Interviewer: The target is a Sphingomonadales protein annotated as a twin-arginine translocation pathway signal: MQTTLDERLVSQPSRLPDLSRRRLIGGAAIGGMAALFPFKAMAWGGEMRLAIRNVHNNESVDAVFARGGQFVPDGLAELNHGLRDWRTGETTMMDRRLLALLVQLREKLELTGRSKIDLISGYRSPHTNAALRARGGAHTGVASQSQHMLGKATDITVPGVSLERLHGAAMALGGGGVGYYPRDGFVHVDTGRVRHW

The starting binder is a nanobody: DVQLVESGGGLVQPGGSLRLSCVASGFAFSRLAMGWVRQAPGKGLEWVSEIKASGTTKYADSVKGRFAISRDNAKNTLYLQMNRLKPEDTAVYYCARGEPIYGLFDYAGQGTQVTVSS

Computed backbone of the complex, before any changes:
Amino acid sequence: MQTTLDERLVSQPSRLPDLSRRRLIGGAAIGGMAALFPFKAMAWGGEMRLAIRNVHNNESVDAVFARGGQFVPDGLAELNHGLRDWRTGETTMMDRRLLALLVQLREKLELTGRSKIDLISGYRSPHTNAALRARGGAHTGVASQSQHMLGKATDITVPGVSLERLHGAAMALGGGGVGYYPRDGFVHVDTGRVRHW
Amino acid sequence: DVQLVESGGGLVQPGGSLRLSCVASGFAFSRLAMGWVRQAPGKGLEWVSEIKASGTTKYADSVKGRFAISRDNAKNTLYLQMNRLKPEDTAVYYCARGEPIYGLFDYAGQGTQVTVSS
Repeated sequence: MQTTLDERLVSQPSRLPDLSRRRLIGGAAIGGMAALFPFKAMAWGGEMRLAIRNVHNNESVDAVFARGGQFVPDGLAELNHGLRDWRTGETTMMDRRLLALLVQLREKLELTGRSKIDLISGYRSPHTNAALRARGGAHTGVASQSQHMLGKATDITVPGVSLERLHGAAMALGGGGVGYYPRDGFVHVDTGRVRHW
Repeated sequence: DVQLVESGGGLVQPGGSLRLSCVASGFAFSRLAMGWVRQAPGKGLEWVSEIKASGTTKYADSVKGRFAISRDNAKNTLYLQMNRLKPEDTAVYYCARGEPIYGLFDYAGQGTQVTVSS
């Protein structure tokens, strides 16, 4: 029988989580310029499309969420579902700037066709976020006001792209926070204040 | 559905060796941390070892130098090589799937019994 370990979890002995990965508050003067990039494709009648695989359950979504200057409600709903808190099933309205940022990231990485972004974490409900903080202790780096709880963050990797290259592309876009986790195998991107760690 | 199926347990004399295996399915094995926890009779769960997506390993002090965790991403299989086994290692061993950066496991298999006895 397969089961969650939430009643049987055991913290790693004698080691605090890596606290050097706390969110850093950087001087961010580019927030207004980042807002201009998400809508280029919409103004020219193009499409914004994302293909995402949730690594925890192999669930995939591939959806057009903007076309011809308008958001596509069904595509947004598909992405909200695919990026939901997989532990609780809860959805949120994912930040449209985040979705557009992920499209820009794909473009900067020159990804073609229907290649997918691997999703390590998307939306975290308050319940999930609190549980992760409690199980890992106060020093886990799980913020009480995480951008994941606001639907503004994803932890991702891209098959066939090194984490260094993914990290560099995210940094160059300047769309919000960027966290580099090479041991854990992902990059965090969000649409909060521009900062990095 | 997520599945973790352990095997390789058994009865072994002190000083002996066993190799545990865990076949995973239903998730992107290569993208997640994996590990082993154990439960001795009448005791709580004890963290044993972890291997991150990068291949970085960690061990509980009680097993360091005797146990070696490894993974084969092509076969979706996690291993625990257990050497120089002691009676204190007697437990049900659970393969577990971890969350990135939190040092916590969120799913476990049904376990495999390891008994170290004269």

Where do they meet?

Designer: The nanobody covers target V55, H56, I120 and F186, reaching charged R87, D118 and D184, the helix around L132, and the N-terminal segment. All structures and outcomes here are computed, not measured. Numbering runs sequentially along each chain, not by an antibody scheme.

Interviewer: Binder R31 forms a salt bridge with target D118, and binder E99 with target R87. Is R31N+E99V at least as good as the start?

Designer: No, it is predicted to fall far short, with no reliable binding arrangement. Losing the salt bridges probably hurts, though neither substitution is isolated.

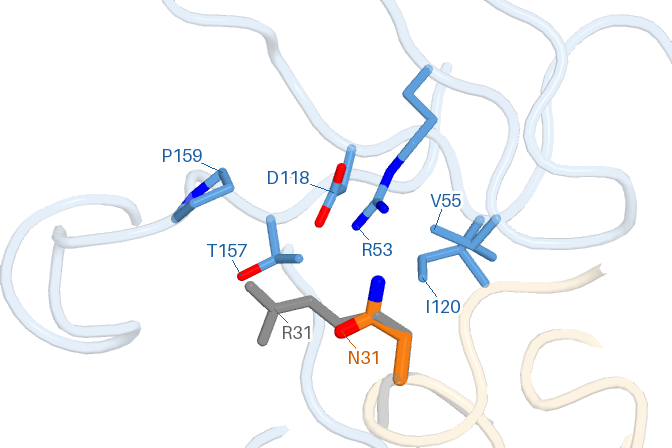
R31N overlaid on the parent pose, with the old side chain gray, the new one orange, and target residues including R53, V55 and D118 blue. Here and below, any dashes link polar atoms that lie close in one sampled model; the description keeps to bonds found in a majority of the models.

Interviewer: Binder D106 pairs with target R87 and hydrogen-bonds to target L5 through the backbone. Does D106L weaken or strengthen association?

Designer: It greatly weakens predicted association, leaving the placement uncertain. Leucine may be too greasy for this position.

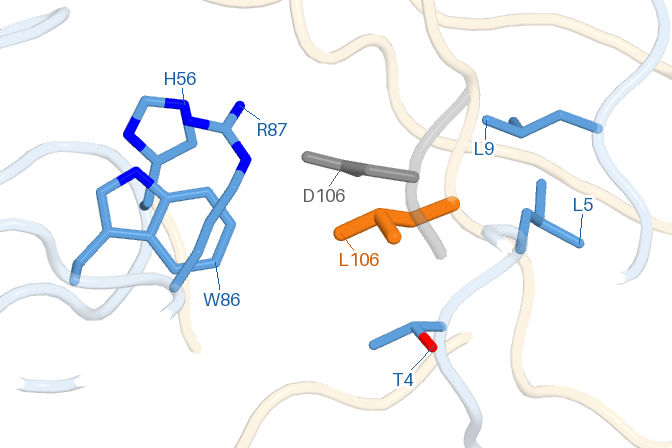
D106L overlaid on the parent pose, near target L5, W86 and R87.

Interviewer: Binder A28 rests against target V55, with backbone hydrogen bonds to V55 and N58. Would A28R disrupt binding?

Designer: Yes, severely in the prediction, and no convincing complex forms. Arginine probably crowds a place where the backbones approach closely.

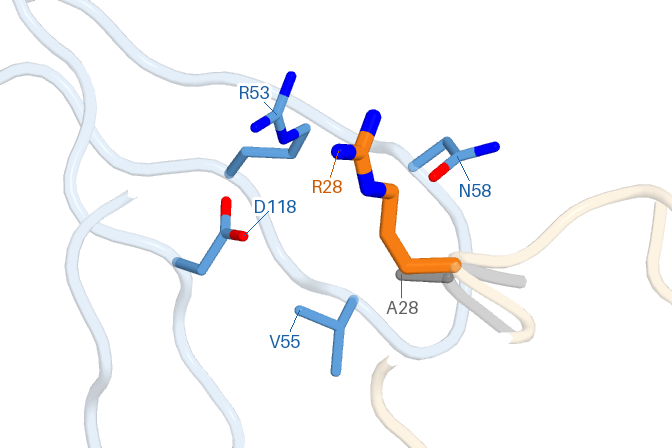
A28R beside target R53, V55 and N58.

Interviewer: Binder Y107 leans on target W86. Does Y107R measure up to the parent sequence?

Designer: Yes, it roughly matches it in predicted binding. The binder shifts, arginine finds no lasting partner, and binder L104 leaves target L9. The tyrosine contact seems dispensable, but the parent sequence stays unchanged.

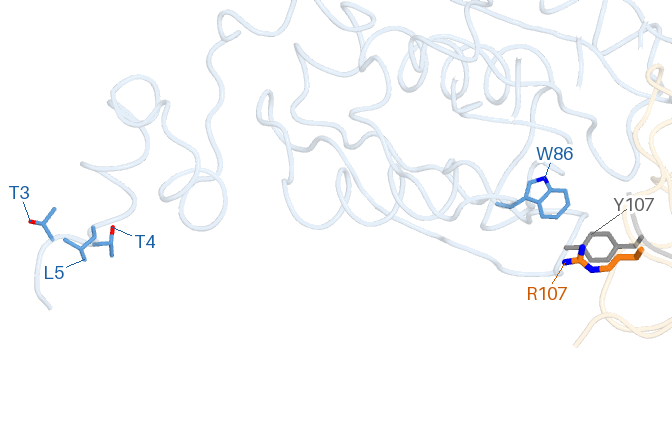
Y107R near target L5 and W86.

Interviewer: Binder L104 touches target L9, R135 and G136. Does L104G loosen or tighten the association?

Designer: It is predicted to tighten it, so this mutant becomes the parent sequence. Glycine makes no stable contact, but the binder shifts and its I101 reaches target L132. Other contacts go, including binder K52's salt bridge to target D184. A smaller, more flexible residue may let the loop settle better.

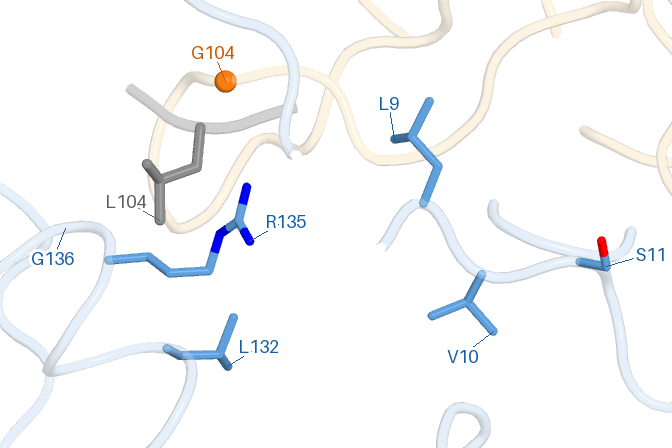
L104G near target L9, R135 and G136.

Interviewer: Binder L32 now contacts target V55, while binder D106 only grazes target W86. Would L32V+D106I disrupt binding?

Designer: Yes, predicted binding suffers badly, with no dependable placement. Another hydrophobic residue at 106 echoes D106L, but shortening L32 could contribute.

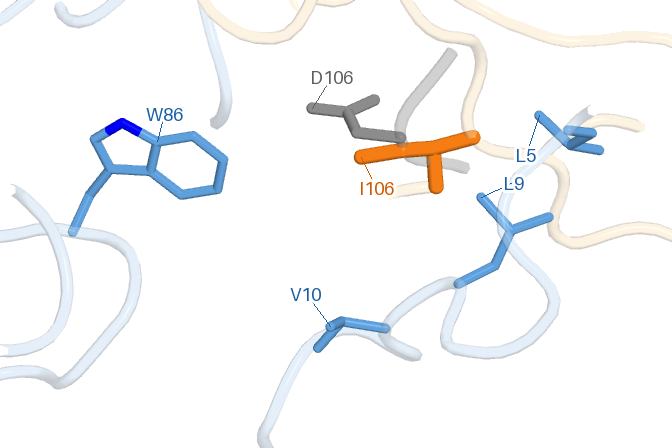
D106I overlaid on the parent pose, near target L5, L9 and W86.

Interviewer: With binder L32 against target V55 and binder Y107 lacking a regular partner, does L32K+Y107E at least equal the parent sequence?

Designer: No, its predicted binding is far poorer and its position unresolved. Lysine's charge beside a valine is a plausible cost, although I cannot separate it from the glutamate's effect.

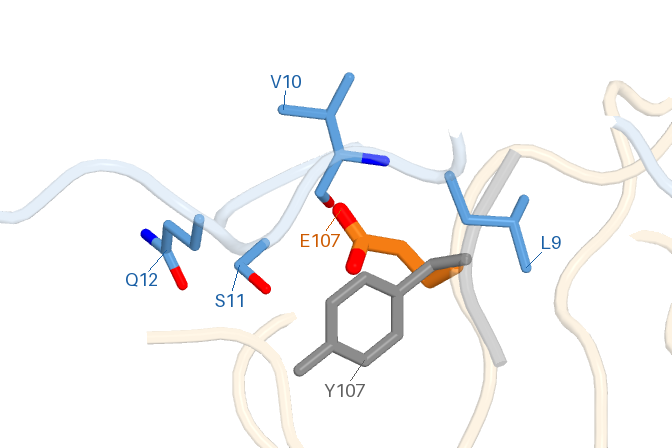
Y107E overlaid on the parent pose, near target L9, V10, S11 and Q12.

Interviewer: Binder G103 has no persistent target contact. Does G103N weaken or strengthen association?

Designer: It strengthens modelled association and joins L104G in the parent sequence. Asparagine only brushes target H139 and D184, but binder I101 gains contact with target I120, and binder Y102 with target G136. The benefit may come through those neighbours.

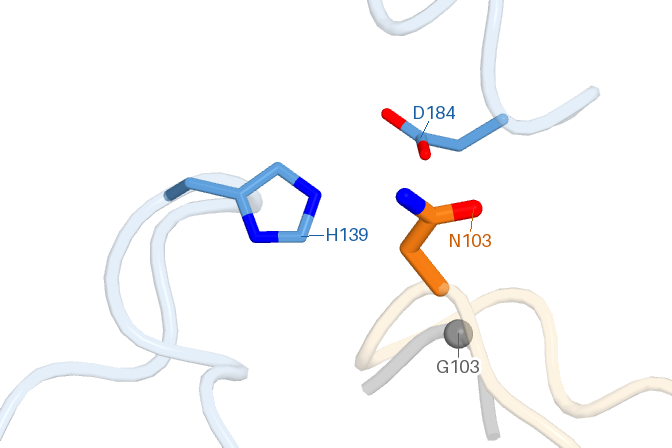
G103N beside target H139 and D184.

Interviewer: Binder R31 bonds to target D118 and T157, and binder P100 sits against target I120 and F186. Would R31V+P100Y disrupt binding?

Designer: Yes, the predicted loss is large. In a shifted complex, valine touches target V55 and I120, while tyrosine keeps proline's partners and hydrogen-bonds to the target D184 backbone. However, the D118 salt bridge disappears, as do binder E99's bond to target H56 and binder I101's contact with target I120. Either substitution could be responsible.

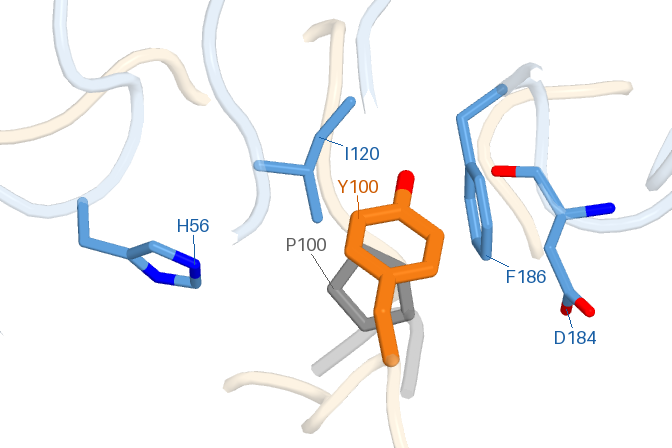
P100Y among target I120, D184 and F186.

Interviewer: P100S changes only that proline on target I120 and F186. Does it hold the parent sequence's level?

Designer: No, it is predicted to fall far below. Serine scarcely reaches those residues, the binder moves, and the same E99 and I101 contacts vanish. Proline probably supplies both nonpolar contact and loop shape.

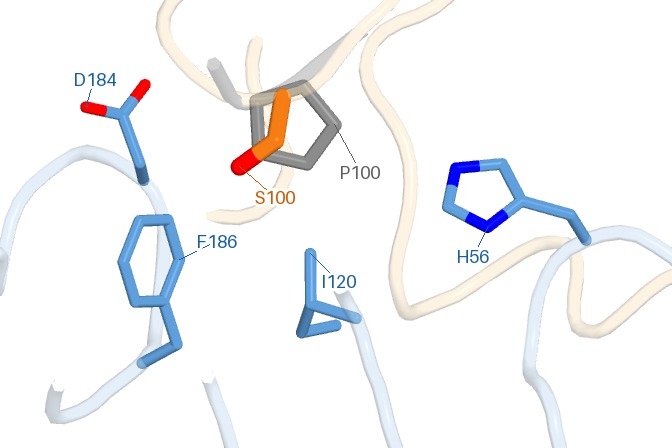
P100S among target H56, I120 and F186.

Interviewer: Binder G26 skims target H56, N57 and N58. Does G26A weaken or strengthen association?

Designer: Neither, by the prediction. Alanine skims the same residues, suggesting room for a methyl group but little use for it. It is not carried forward.

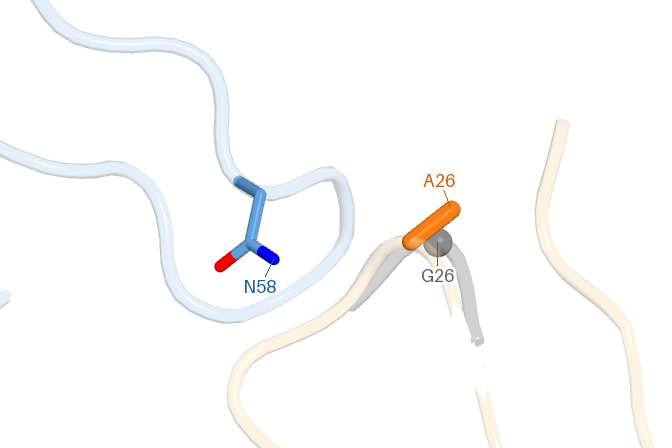
G26A beside target N58.

Interviewer: Back at the proline against target I120 and F186, would P100I disrupt binding?

Designer: Yes, computed binding drops sharply. Isoleucine keeps both partners and adds target H56, yet the binder shifts and again loses those E99 and I101 contacts. Hydrophobicity seems insufficient, which points to proline's backbone constraint.

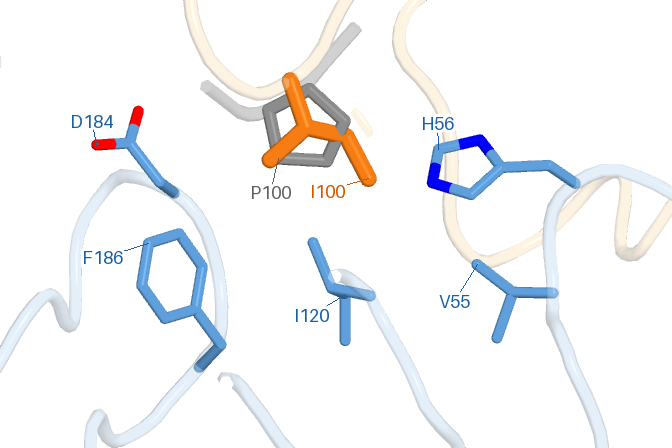
P100I among target H56, I120 and F186.

Interviewer: Binder D106 now lies at the fringe of target T4, L5 and H56. Is D106Y at least as good as the parent sequence?

Designer: No, it is predicted to be far worse, without a trustworthy arrangement. Those faint contacts don't explain it. Every replacement here is larger and uncharged, so aspartate's size or charge may matter.

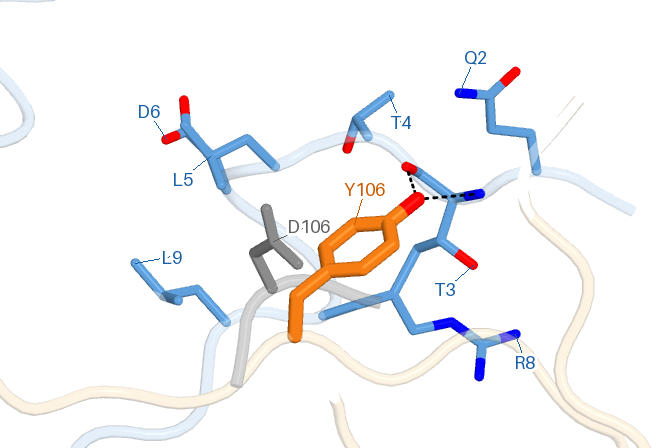
D106Y near target T4, L5 and D6.

Interviewer: Binder Y102 lies against target L132, R135 and G136. Does Y102R weaken or strengthen association?

Designer: It weakens predicted association greatly, and no clear binding mode emerges. Trading an aromatic ring for positive charge near target R135 could cost packing and add repulsion.

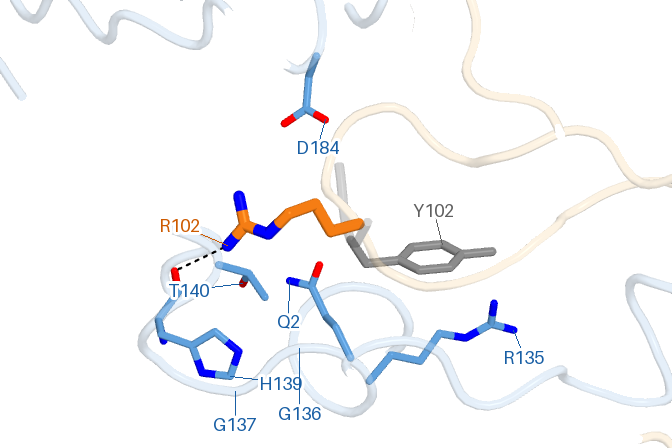
Y102R near target R135, G136 and H139.

Interviewer: Binder I101 contacts target I120, L132 and F186, and its backbone bonds to target T140. Would I101D disrupt binding?

Designer: Yes, predicted binding declines. Aspartate gains a salt bridge with target R124 and still touches L132, but sits near target D155. Repulsion and lost hydrophobic contact probably outweigh the new pairing.

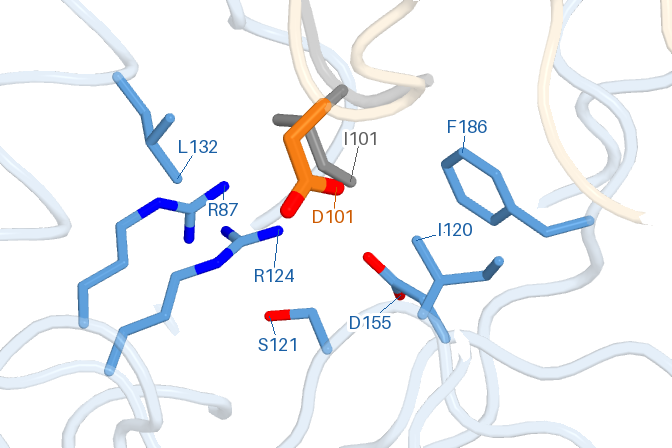
I101D among target R124, L132 and D155.

Interviewer: I101G+N103D changes that same isoleucine and the asparagine brushing target H139 and D184. Does this mutant clear the parent sequence's bar?

Designer: Yes, it is predicted to surpass it, and both substitutions are kept. The binder shifts, and its G101 makes backbone hydrogen bonds with target A138, H139 and D184, while its D103 bonds backbone to backbone with target G136. Binder Y102 leaves target R135 and G136, and binder L32 regains target H56. Closer backbone pairing may explain the gain, but neither substitution can take the credit alone.

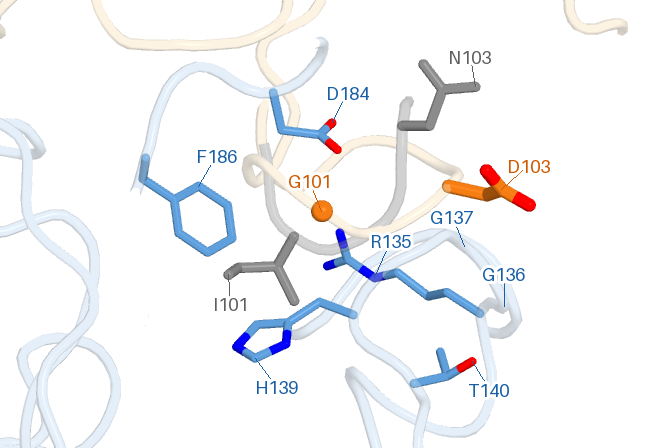
I101G+N103D beside target G136, H139 and D184.

Interviewer: Which design ranks best overall?

Designer: The one carrying I101G+G103D+L104G relative to the start, with far better predicted binding: DVQLVESGGGLVQPGGSLRLSCVASGFAFSRLAMGWVRQAPGKGLEWVSEIKASGTTKYADSVKGRFAISRDNAKNTLYLQMNRLKPEDTAVYYCARGEPGYDGFDYAGQGTQVTVSS

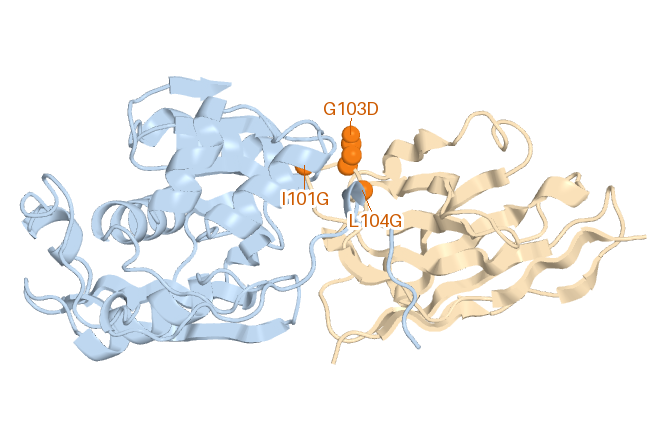
The whole final complex, with the target pale blue, the binder pale orange and side chains that differ from the start as orange spheres.

Interviewer: What does this target want from a binder?

Designer: The predictions favor a small residue at binder position 28 against target V55, proline at 100 on target I120 and F186, and tyrosine at 102 by target R124 and L132. They favor aspartate at 106, which in the final complex pairs with target R87 and R135. Binder R31 and E99 supply salt bridges and L32 supplies nonpolar contact, though their evidence comes only from double mutants.

Around that rigid proline, the predictions favor glycines at 101 and 104 together with aspartate at 103, apparently letting the backbone meet the target's G136 to H139 loop. Binder positions 26 and 107 tolerate alanine and arginine respectively, without gain. The changes to avoid are bulk at 28, replacing P100, aspartate at 101, arginine at 102, and larger uncharged side chains at 106.